# Designing a minibinder for an ESAT-6-like protein

Our target is an ESAT-6-like protein from Vallitalea: MSKSINVTPETLITQSKNVTTKVEEYETLYKKLISEVESLSSQWKGEGNSAYVTQITAFEPKFRSLQQVLNNYAEFLLKAAKVYRETEGNIVSNAKRLAK

We start from this minibinder: MSEPEKKFKELIKRFKDEVSEEVLGEMFDDDSDNESAKEFFEQVAREAYDALEGLLNGEDADEVLDEFEEAFEEDEDEFLEEIEEEFE

In silico complex, binder last:
Amino acid sequence: MSKSINVTPETLITQSKNVTTKVEEYETLYKKLISEVESLSSQWKGEGNSAYVTQITAFEPKFRSLQQVLNNYAEFLLKAAKVYRETEGNIVSNAKRLAK
Amino acid sequence: MSEPEKKFKELIKRFKDEVSEEVLGEMFDDDSDNESAKEFFEQVAREAYDALEGLLNGEDADEVLDEFEEAFEEDEDEFLEEIEEEFE
Repeated sequence: MSKSINVTPETLITQSKNVTTKVEEYETLYKKLISEVESLSSQWKGEGNSAYVTQITAFEPKFRSLQQVLNNYAEFLLKAAKVYRETEGNIVSNAKRLAK
Repeated sequence: MSEPEKKFKELIKRFKDEVSEEVLGEMFDDDSDNESAKEFFEQVAREAYDALEGLLNGEDADEVLDEFEEAFEEDEDEFLEEIEEEFE
């Protein structure tokens, strides 16, 4: 059972850091996969090998698209935390102004 | 069957295990603070693994990549819609 959502500057910053850190780790993992696929294809000089490399390498933009969406979300969380922190007493008024 | 094909499949499986364990298992805490992002990542990751396995099993690459892209766009639209509702 999870708690109710707490929207505070600290929780938004923590959410943003978690997302950013793990997206960077995800990037490391998928780039490692691509590199290992290319390295393995260098050891194997067959027609089937070339097809695997082409197909897996064509997937790299898809990995990057996921990374981009989540990084944009992390940036949004950081901006929201900054707004909440700077204007606590005017949070409702500022939220309405930003939404318009 | 062939040694290189077996190694390619092992690399994909290892990548899937590493992402599931190191990224998804550690990144998205059970506090519900990142729940929408976790669900989006999990769904896209599952679709990506299915697509990669399809490619390795000889499915038509153009079809597999097109199907993944359509699913990803649909998932992204749902994710952005959820975020928009949370932060009016």

Every structure and binding outcome here is computed rather than measured.

## Pro4→Phe/Asn34→Met

The binder's Pro4, in helix 1, rests on target Trp44, while its Asn34, in helix 2, hydrogen-bonds to the backbone of target Gln15. Prediction places this candidate below the starting design, which remains the current lead. No reliable pose emerges, so contacts cannot tell us why.

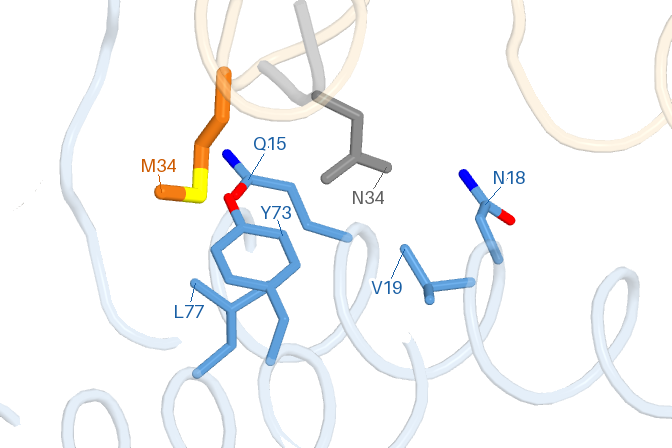
Asn34→Met overlaid on the earlier pose, with the old side chain gray, the new one orange and target residues, including Gln15 and Tyr73, blue. Throughout, dashed lines are the polar contacts of just the one model drawn; the description keeps to bonds found in a majority of the models.

## Asp33→Phe/Phe40→Val

In helix 2, Asp33 touches target Gln15, and Phe40 lies against target Leu66, Val69 and Leu70. The modelled interface is plausibly as stable as before, and we keep the current lead. The pose shifts, with Phe33 reaching target Val7 and Leu12 and Val40 losing steady contact. Gain and loss may cancel.

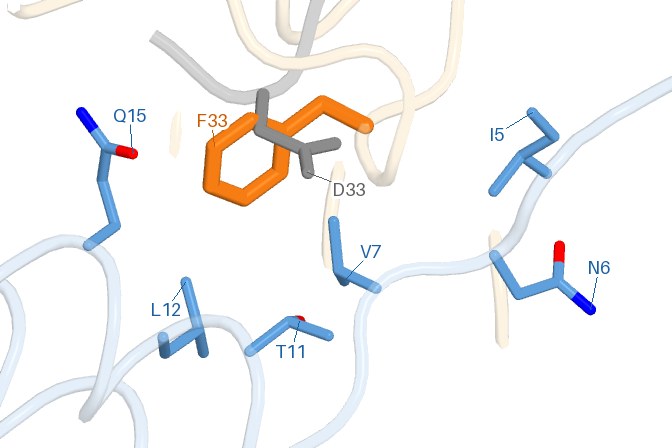
Asp33→Phe beside target Val7, Leu12 and Gln15.

## Glu5→Gln/Glu88→Gln

Glu5, in helix 1, hydrogen-bonds to target Tyr52, while the binder's terminal Glu88 has no steady partner. The verdict is improved predicted binding, and we carry both changes forward. Gln5 only grazes Tyr52, but binder Phe15 gains target Tyr26 and binder Leu56 gains target Ile56. Removing negative charge may help the helices settle, though we cannot credit either change alone.

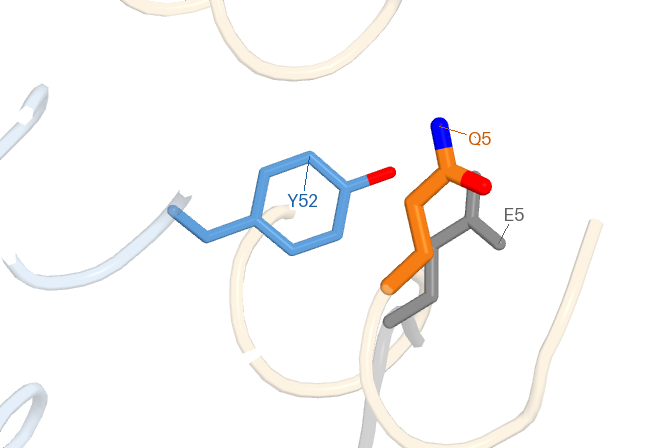
Glu5→Gln beside target Tyr52.

## Leu56→Tyr/Ile83→Phe

Leu56, in helix 2, touches target Tyr52 and Ile56. Ile83, in helix 3, touches target Tyr73 and Phe76. Together the changes hurt predicted binding badly. We get no trustworthy pose, so we can only guess that the rings are too bulky.

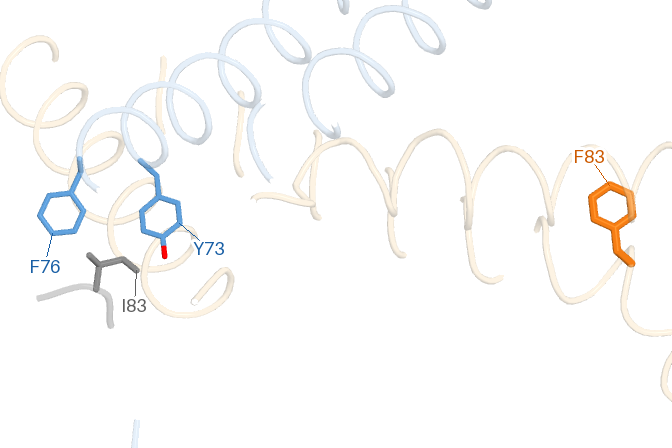
Ile83→Phe overlaid on the earlier pose, beside target Tyr73 and Phe76.

## Leu56→Met/Ile83→Met

Now the same binder residues, with the same partners, become methionine. Prediction puts this candidate below the current lead. Both methionines keep those partners, but binder Phe72 loses target Val69. Flexible chains may pack less firmly than branched ones.

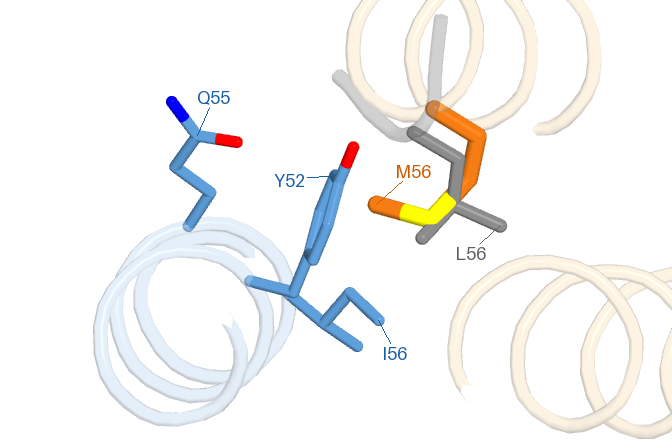
Leu56→Met beside target Tyr52, Gln55 and Ile56.

## Glu22→Lys/Ala48→Ser

Glu22, in helix 1, makes a backbone hydrogen bond with target Lys22, and Ala48, in helix 2, touches target Phe59. The modelled interface is plausibly more stable, so both changes join the current lead. Ser48 stays on Phe59, the new lysine brushes target Glu25, and binder Leu56 loses target Ile56. A positive charge may suit that acidic neighbour, but the contacts explain little and neither change is tested alone.

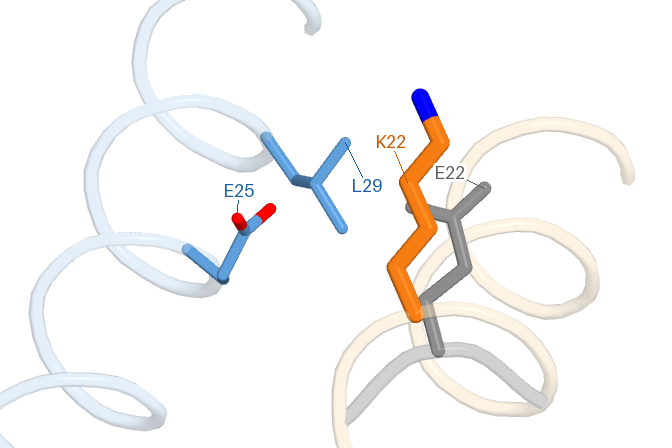
Glu22→Lys beside target Glu25 and Leu29.

## Lys7→Pro/Phe41→Tyr

Lys7, in helix 1, lies along target Leu40 and Trp44. Phe41, in helix 2, sits among target Tyr26, Leu66 and Leu70. The verdict is greatly reduced predicted binding. In a shifted pose, Pro7 keeps Leu40, while Tyr41 trades the old partners for target Gln15. Proline may distort the helix, and a hydroxyl may be costly to bury.

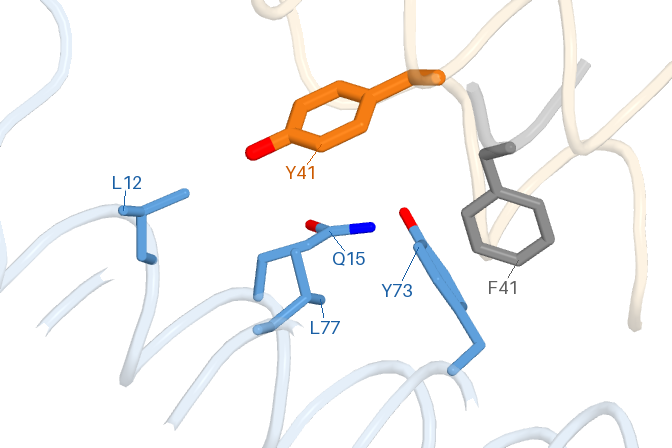
Phe41→Tyr near target Gln15 and Tyr73, with the old binder overlaid on the new pose.

## Leu52→Trp

Leu52, in helix 2, rests against target Phe59. This change hurts predicted binding. Notice that tryptophan keeps Phe59 and adds target Leu33 and Phe63, yet binder Phe15 loses Phe63. The large ring probably wins its contacts at its neighbours' expense.

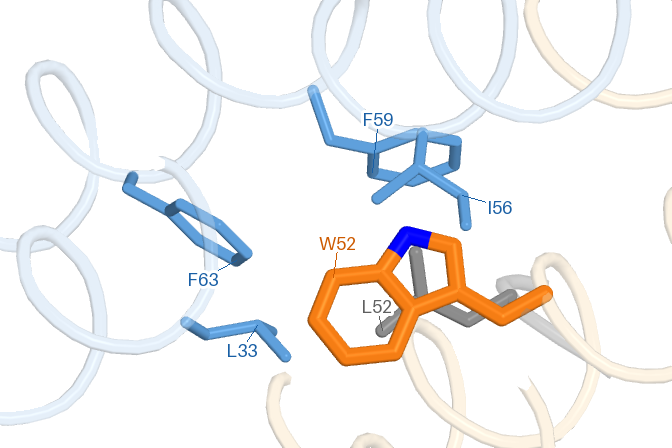
Leu52→Trp among target Leu33, Phe59 and Phe63.

## Leu52→Gln/Phe87→Thr

Binder Leu52 again starts on target Phe59, while Phe87, in helix 3, nestles among target Leu12, Phe76 and Leu77. Prediction places the pair far below the current lead. Gln52 still meets Phe59, but the threonine only skims Phe76. Both lost packing and a buried polar amide could contribute.

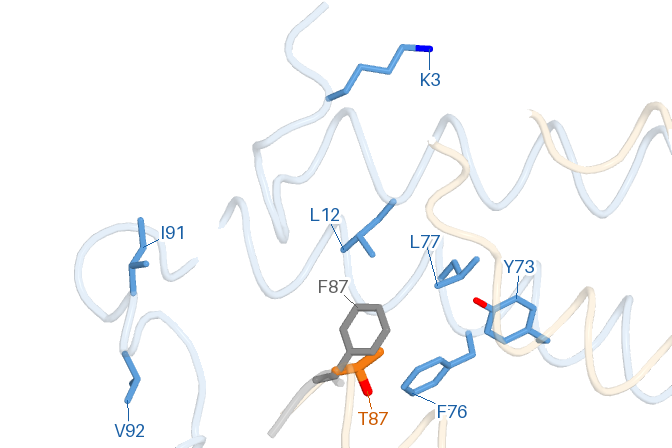
Phe87→Thr near target Leu12, Phe76 and Leu77.

## Phe72→His

Phe72, in helix 3, covers target Ser65, Leu66 and Val69. The modelled interface is plausibly far less stable. Histidine keeps only Leu66, and binder Ser48 leaves target Phe59. Because this change comes alone, we can infer that the patch prefers a larger, less polar ring.

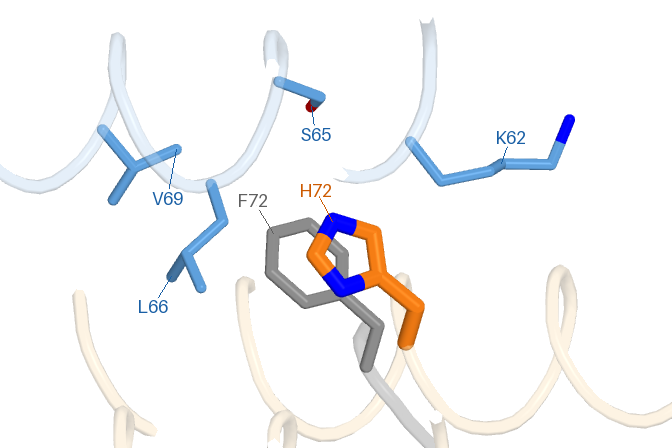
Phe72→His beside target Ser65, Leu66 and Val69.

## Ala37→Met/Phe87→Leu

Ala37, in helix 2, touches target Tyr73, and binder Phe87 holds target Leu12, Phe76 and Leu77. The verdict is much weaker predicted binding. Met37 adds target Val19 and Leu70, while Leu87 retains only Phe76. Leucine may be too small to replace the ring, or methionine may crowd its site.

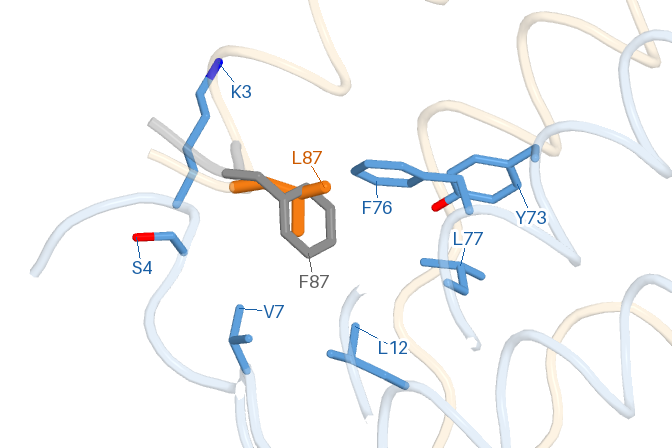
Phe87→Leu near target Leu12, Phe76 and Leu77.

## Leu52→Phe

We return to binder Leu52, against target Phe59. This change hurts predicted binding severely. The ring adds target Phe63, but binder Ser48 loses Phe59 and binder Val19 loses target Leu29. Extra bulk again seems to disturb the fit, although size alone cannot explain why tryptophan costs less.

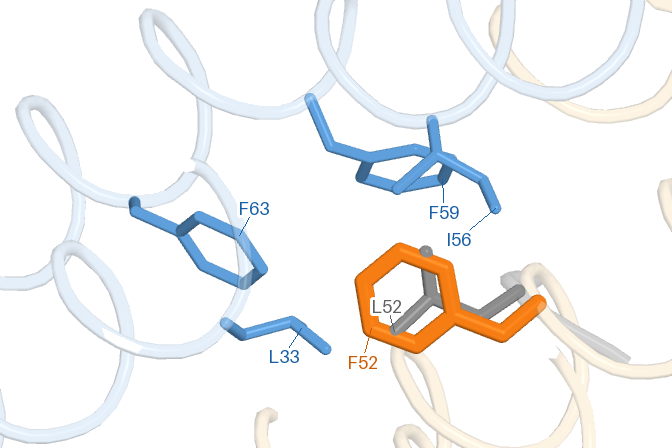
Leu52→Phe beside target Phe59 and Phe63.

## Phe28→Tyr

Phe28, in the loop after helix 1, leans on target Lys22. Prediction puts this candidate level with the current lead, which we keep. Tyrosine meets target Thr14 and Asn18 instead, apparently an even trade.

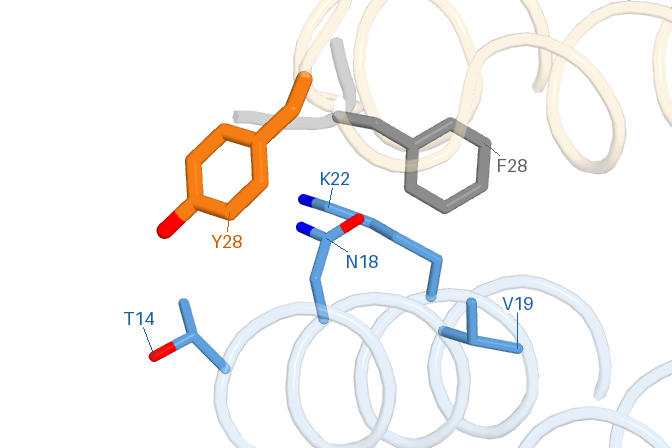
Phe28→Tyr near target Thr14, Asn18 and Lys22.

## Phe8→Asp/Phe28→Tyr

Phe8, in helix 1, is surrounded by target Val37, Leu40, Tyr52 and Val53, while binder Phe28 touches target Lys22. The modelled interface is plausibly much less stable, and no dependable pose appears. Since Phe28→Tyr alone is neutral, the likely culprit is Asp8, a charge in a hydrophobic pocket.

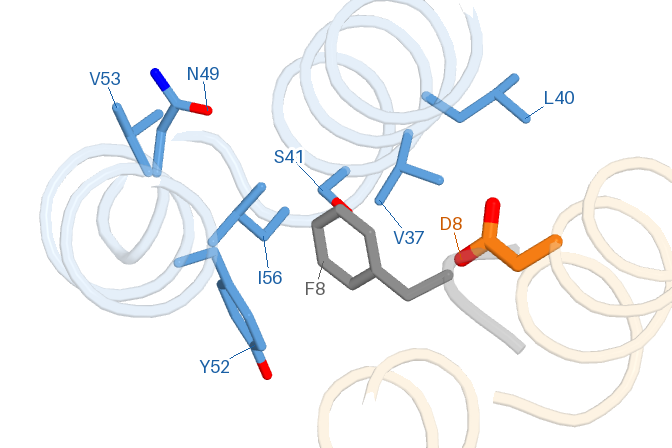
Phe8→Asp among target Val37, Leu40, Tyr52 and Val53.

## Asp31→Tyr

Asp31, in a binder loop, has no lasting contact with the target. The verdict is essentially unchanged predicted binding, so the current lead stands. Tyrosine finds no steady partner either, which probably explains the indifference.

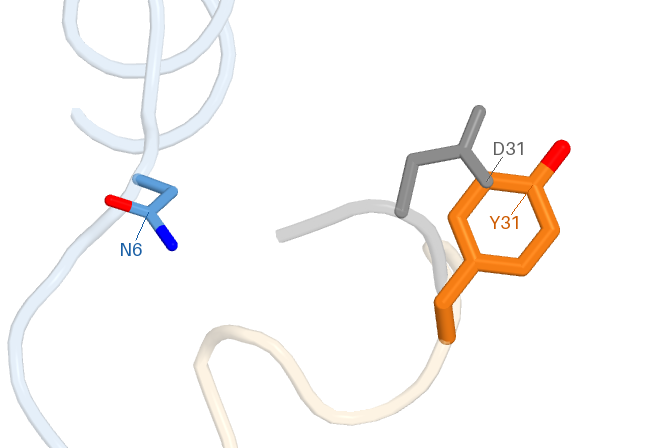
Asp31→Tyr with target Asn6.

## Phe72→Leu/Phe87→Glu

In helix 3, Phe72 covers the patch around target Leu66, and Phe87 the patch around target Phe76. These changes hurt predicted binding sharply. The pose moves, Leu72 just brushes target Val69, and Glu87 ends up against target Thr87. The helix has probably lost its hydrophobic anchors.

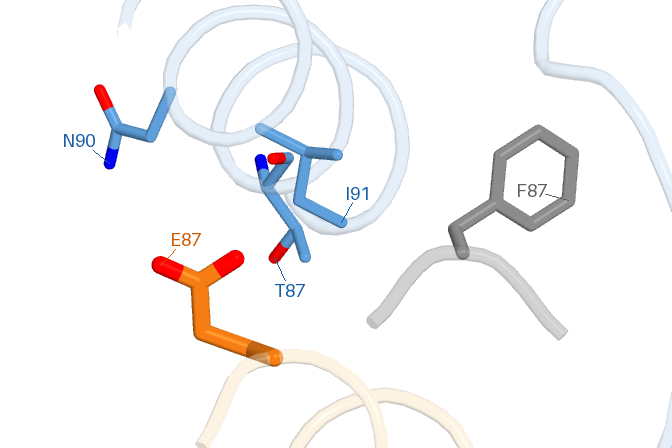
Phe87→Glu near target Thr87, Asn90 and Ile91, with the old binder overlaid on the new pose.

## Ile12→Ala/Phe15→Ala

In helix 1, Ile12 grazes target Leu33, while Phe15 sits among target Tyr26, Leu29, Tyr30, Leu33 and Phe63. Prediction places this candidate far below the current lead, without a convincing pose. Alanines presumably leave that pocket empty and may also loosen the binder's own core.

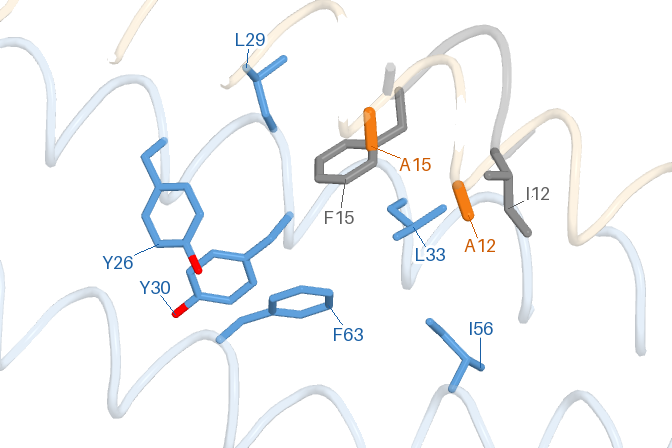
Ile12→Ala/Phe15→Ala near target Tyr26, Tyr30, Leu33 and Phe63.

## Leu56→Ile

Binder Leu56 now touches target Tyr52 and shares a backbone hydrogen bond with it. The modelled interface is plausibly more stable, and this becomes the current lead. Isoleucine keeps those interactions and regains target Ile56, while backbone hydrogen bonds form with target Lys22 and Gln15. Branching nearer the backbone may fit more snugly without adding bulk.

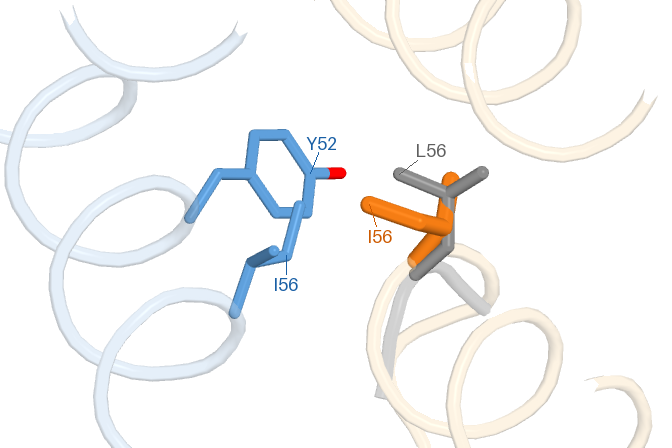
Leu56→Ile beside target Tyr52 and Ile56.

## Asn34→Asp/Ile56→Leu

In helix 2, Asn34 touches target Gln15, and the binder's Ile56 meets target Tyr52 and Ile56. The verdict is reduced predicted binding. Asp34 gains a hydrogen bond to target Tyr73, while Leu56 keeps its neighbours but loses the backbone bond with Tyr52. Undoing the isoleucine probably contributes, though aspartate may carry its own cost.

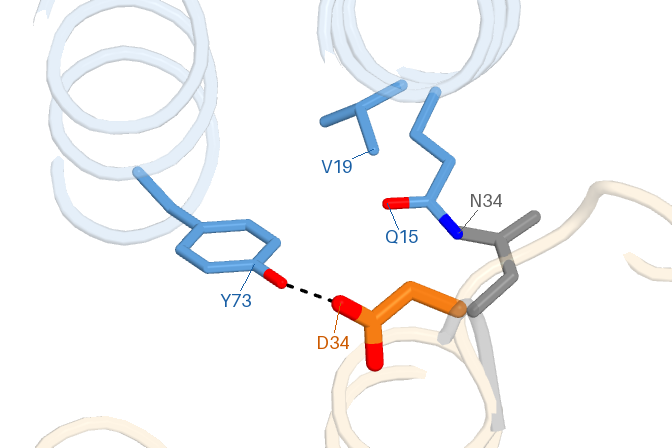
Asn34→Asp near target Gln15, Val19 and Tyr73.

## What this target wants from a binder

Our best design carries Glu5→Gln/Glu22→Lys/Ala48→Ser/Leu56→Ile/Glu88→Gln and is predicted to bind far better than the start: MSEPQKKFKELIKRFKDEVSEKVLGEMFDDDSDNESAKEFFEQVARESYDALEGLINGEDADEVLDEFEEAFEEDEDEFLEEIEEEFQ

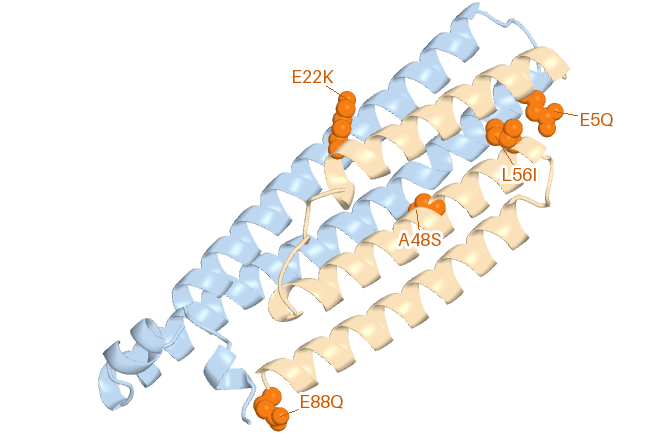
The final complex, with the target pale blue, the binder pale orange and side chains that differ from the start as orange spheres.

The predictions favor a hydrophobic face anchored by binder Phe8, Phe15, Phe41, Phe72 and Phe87. The evidence is cleanest for Phe72 and Phe8, since the others change only alongside substitutions never tested alone. Between these anchors, compact branched side chains do best: leucine at binder position 52, against target Phe59, and isoleucine at 56, against target Tyr52.

At the binder's edges, the predictions favor glutamines at 5 and 88 as a pair, and lysine at 22 when combined with serine at 48. Loop positions 28 and 31 tolerate tyrosine without benefit. What the predictions advise against is shrinking the anchors or making them polar, putting proline inside helix 1, and forcing rings into position 52, even when they reach more of the target.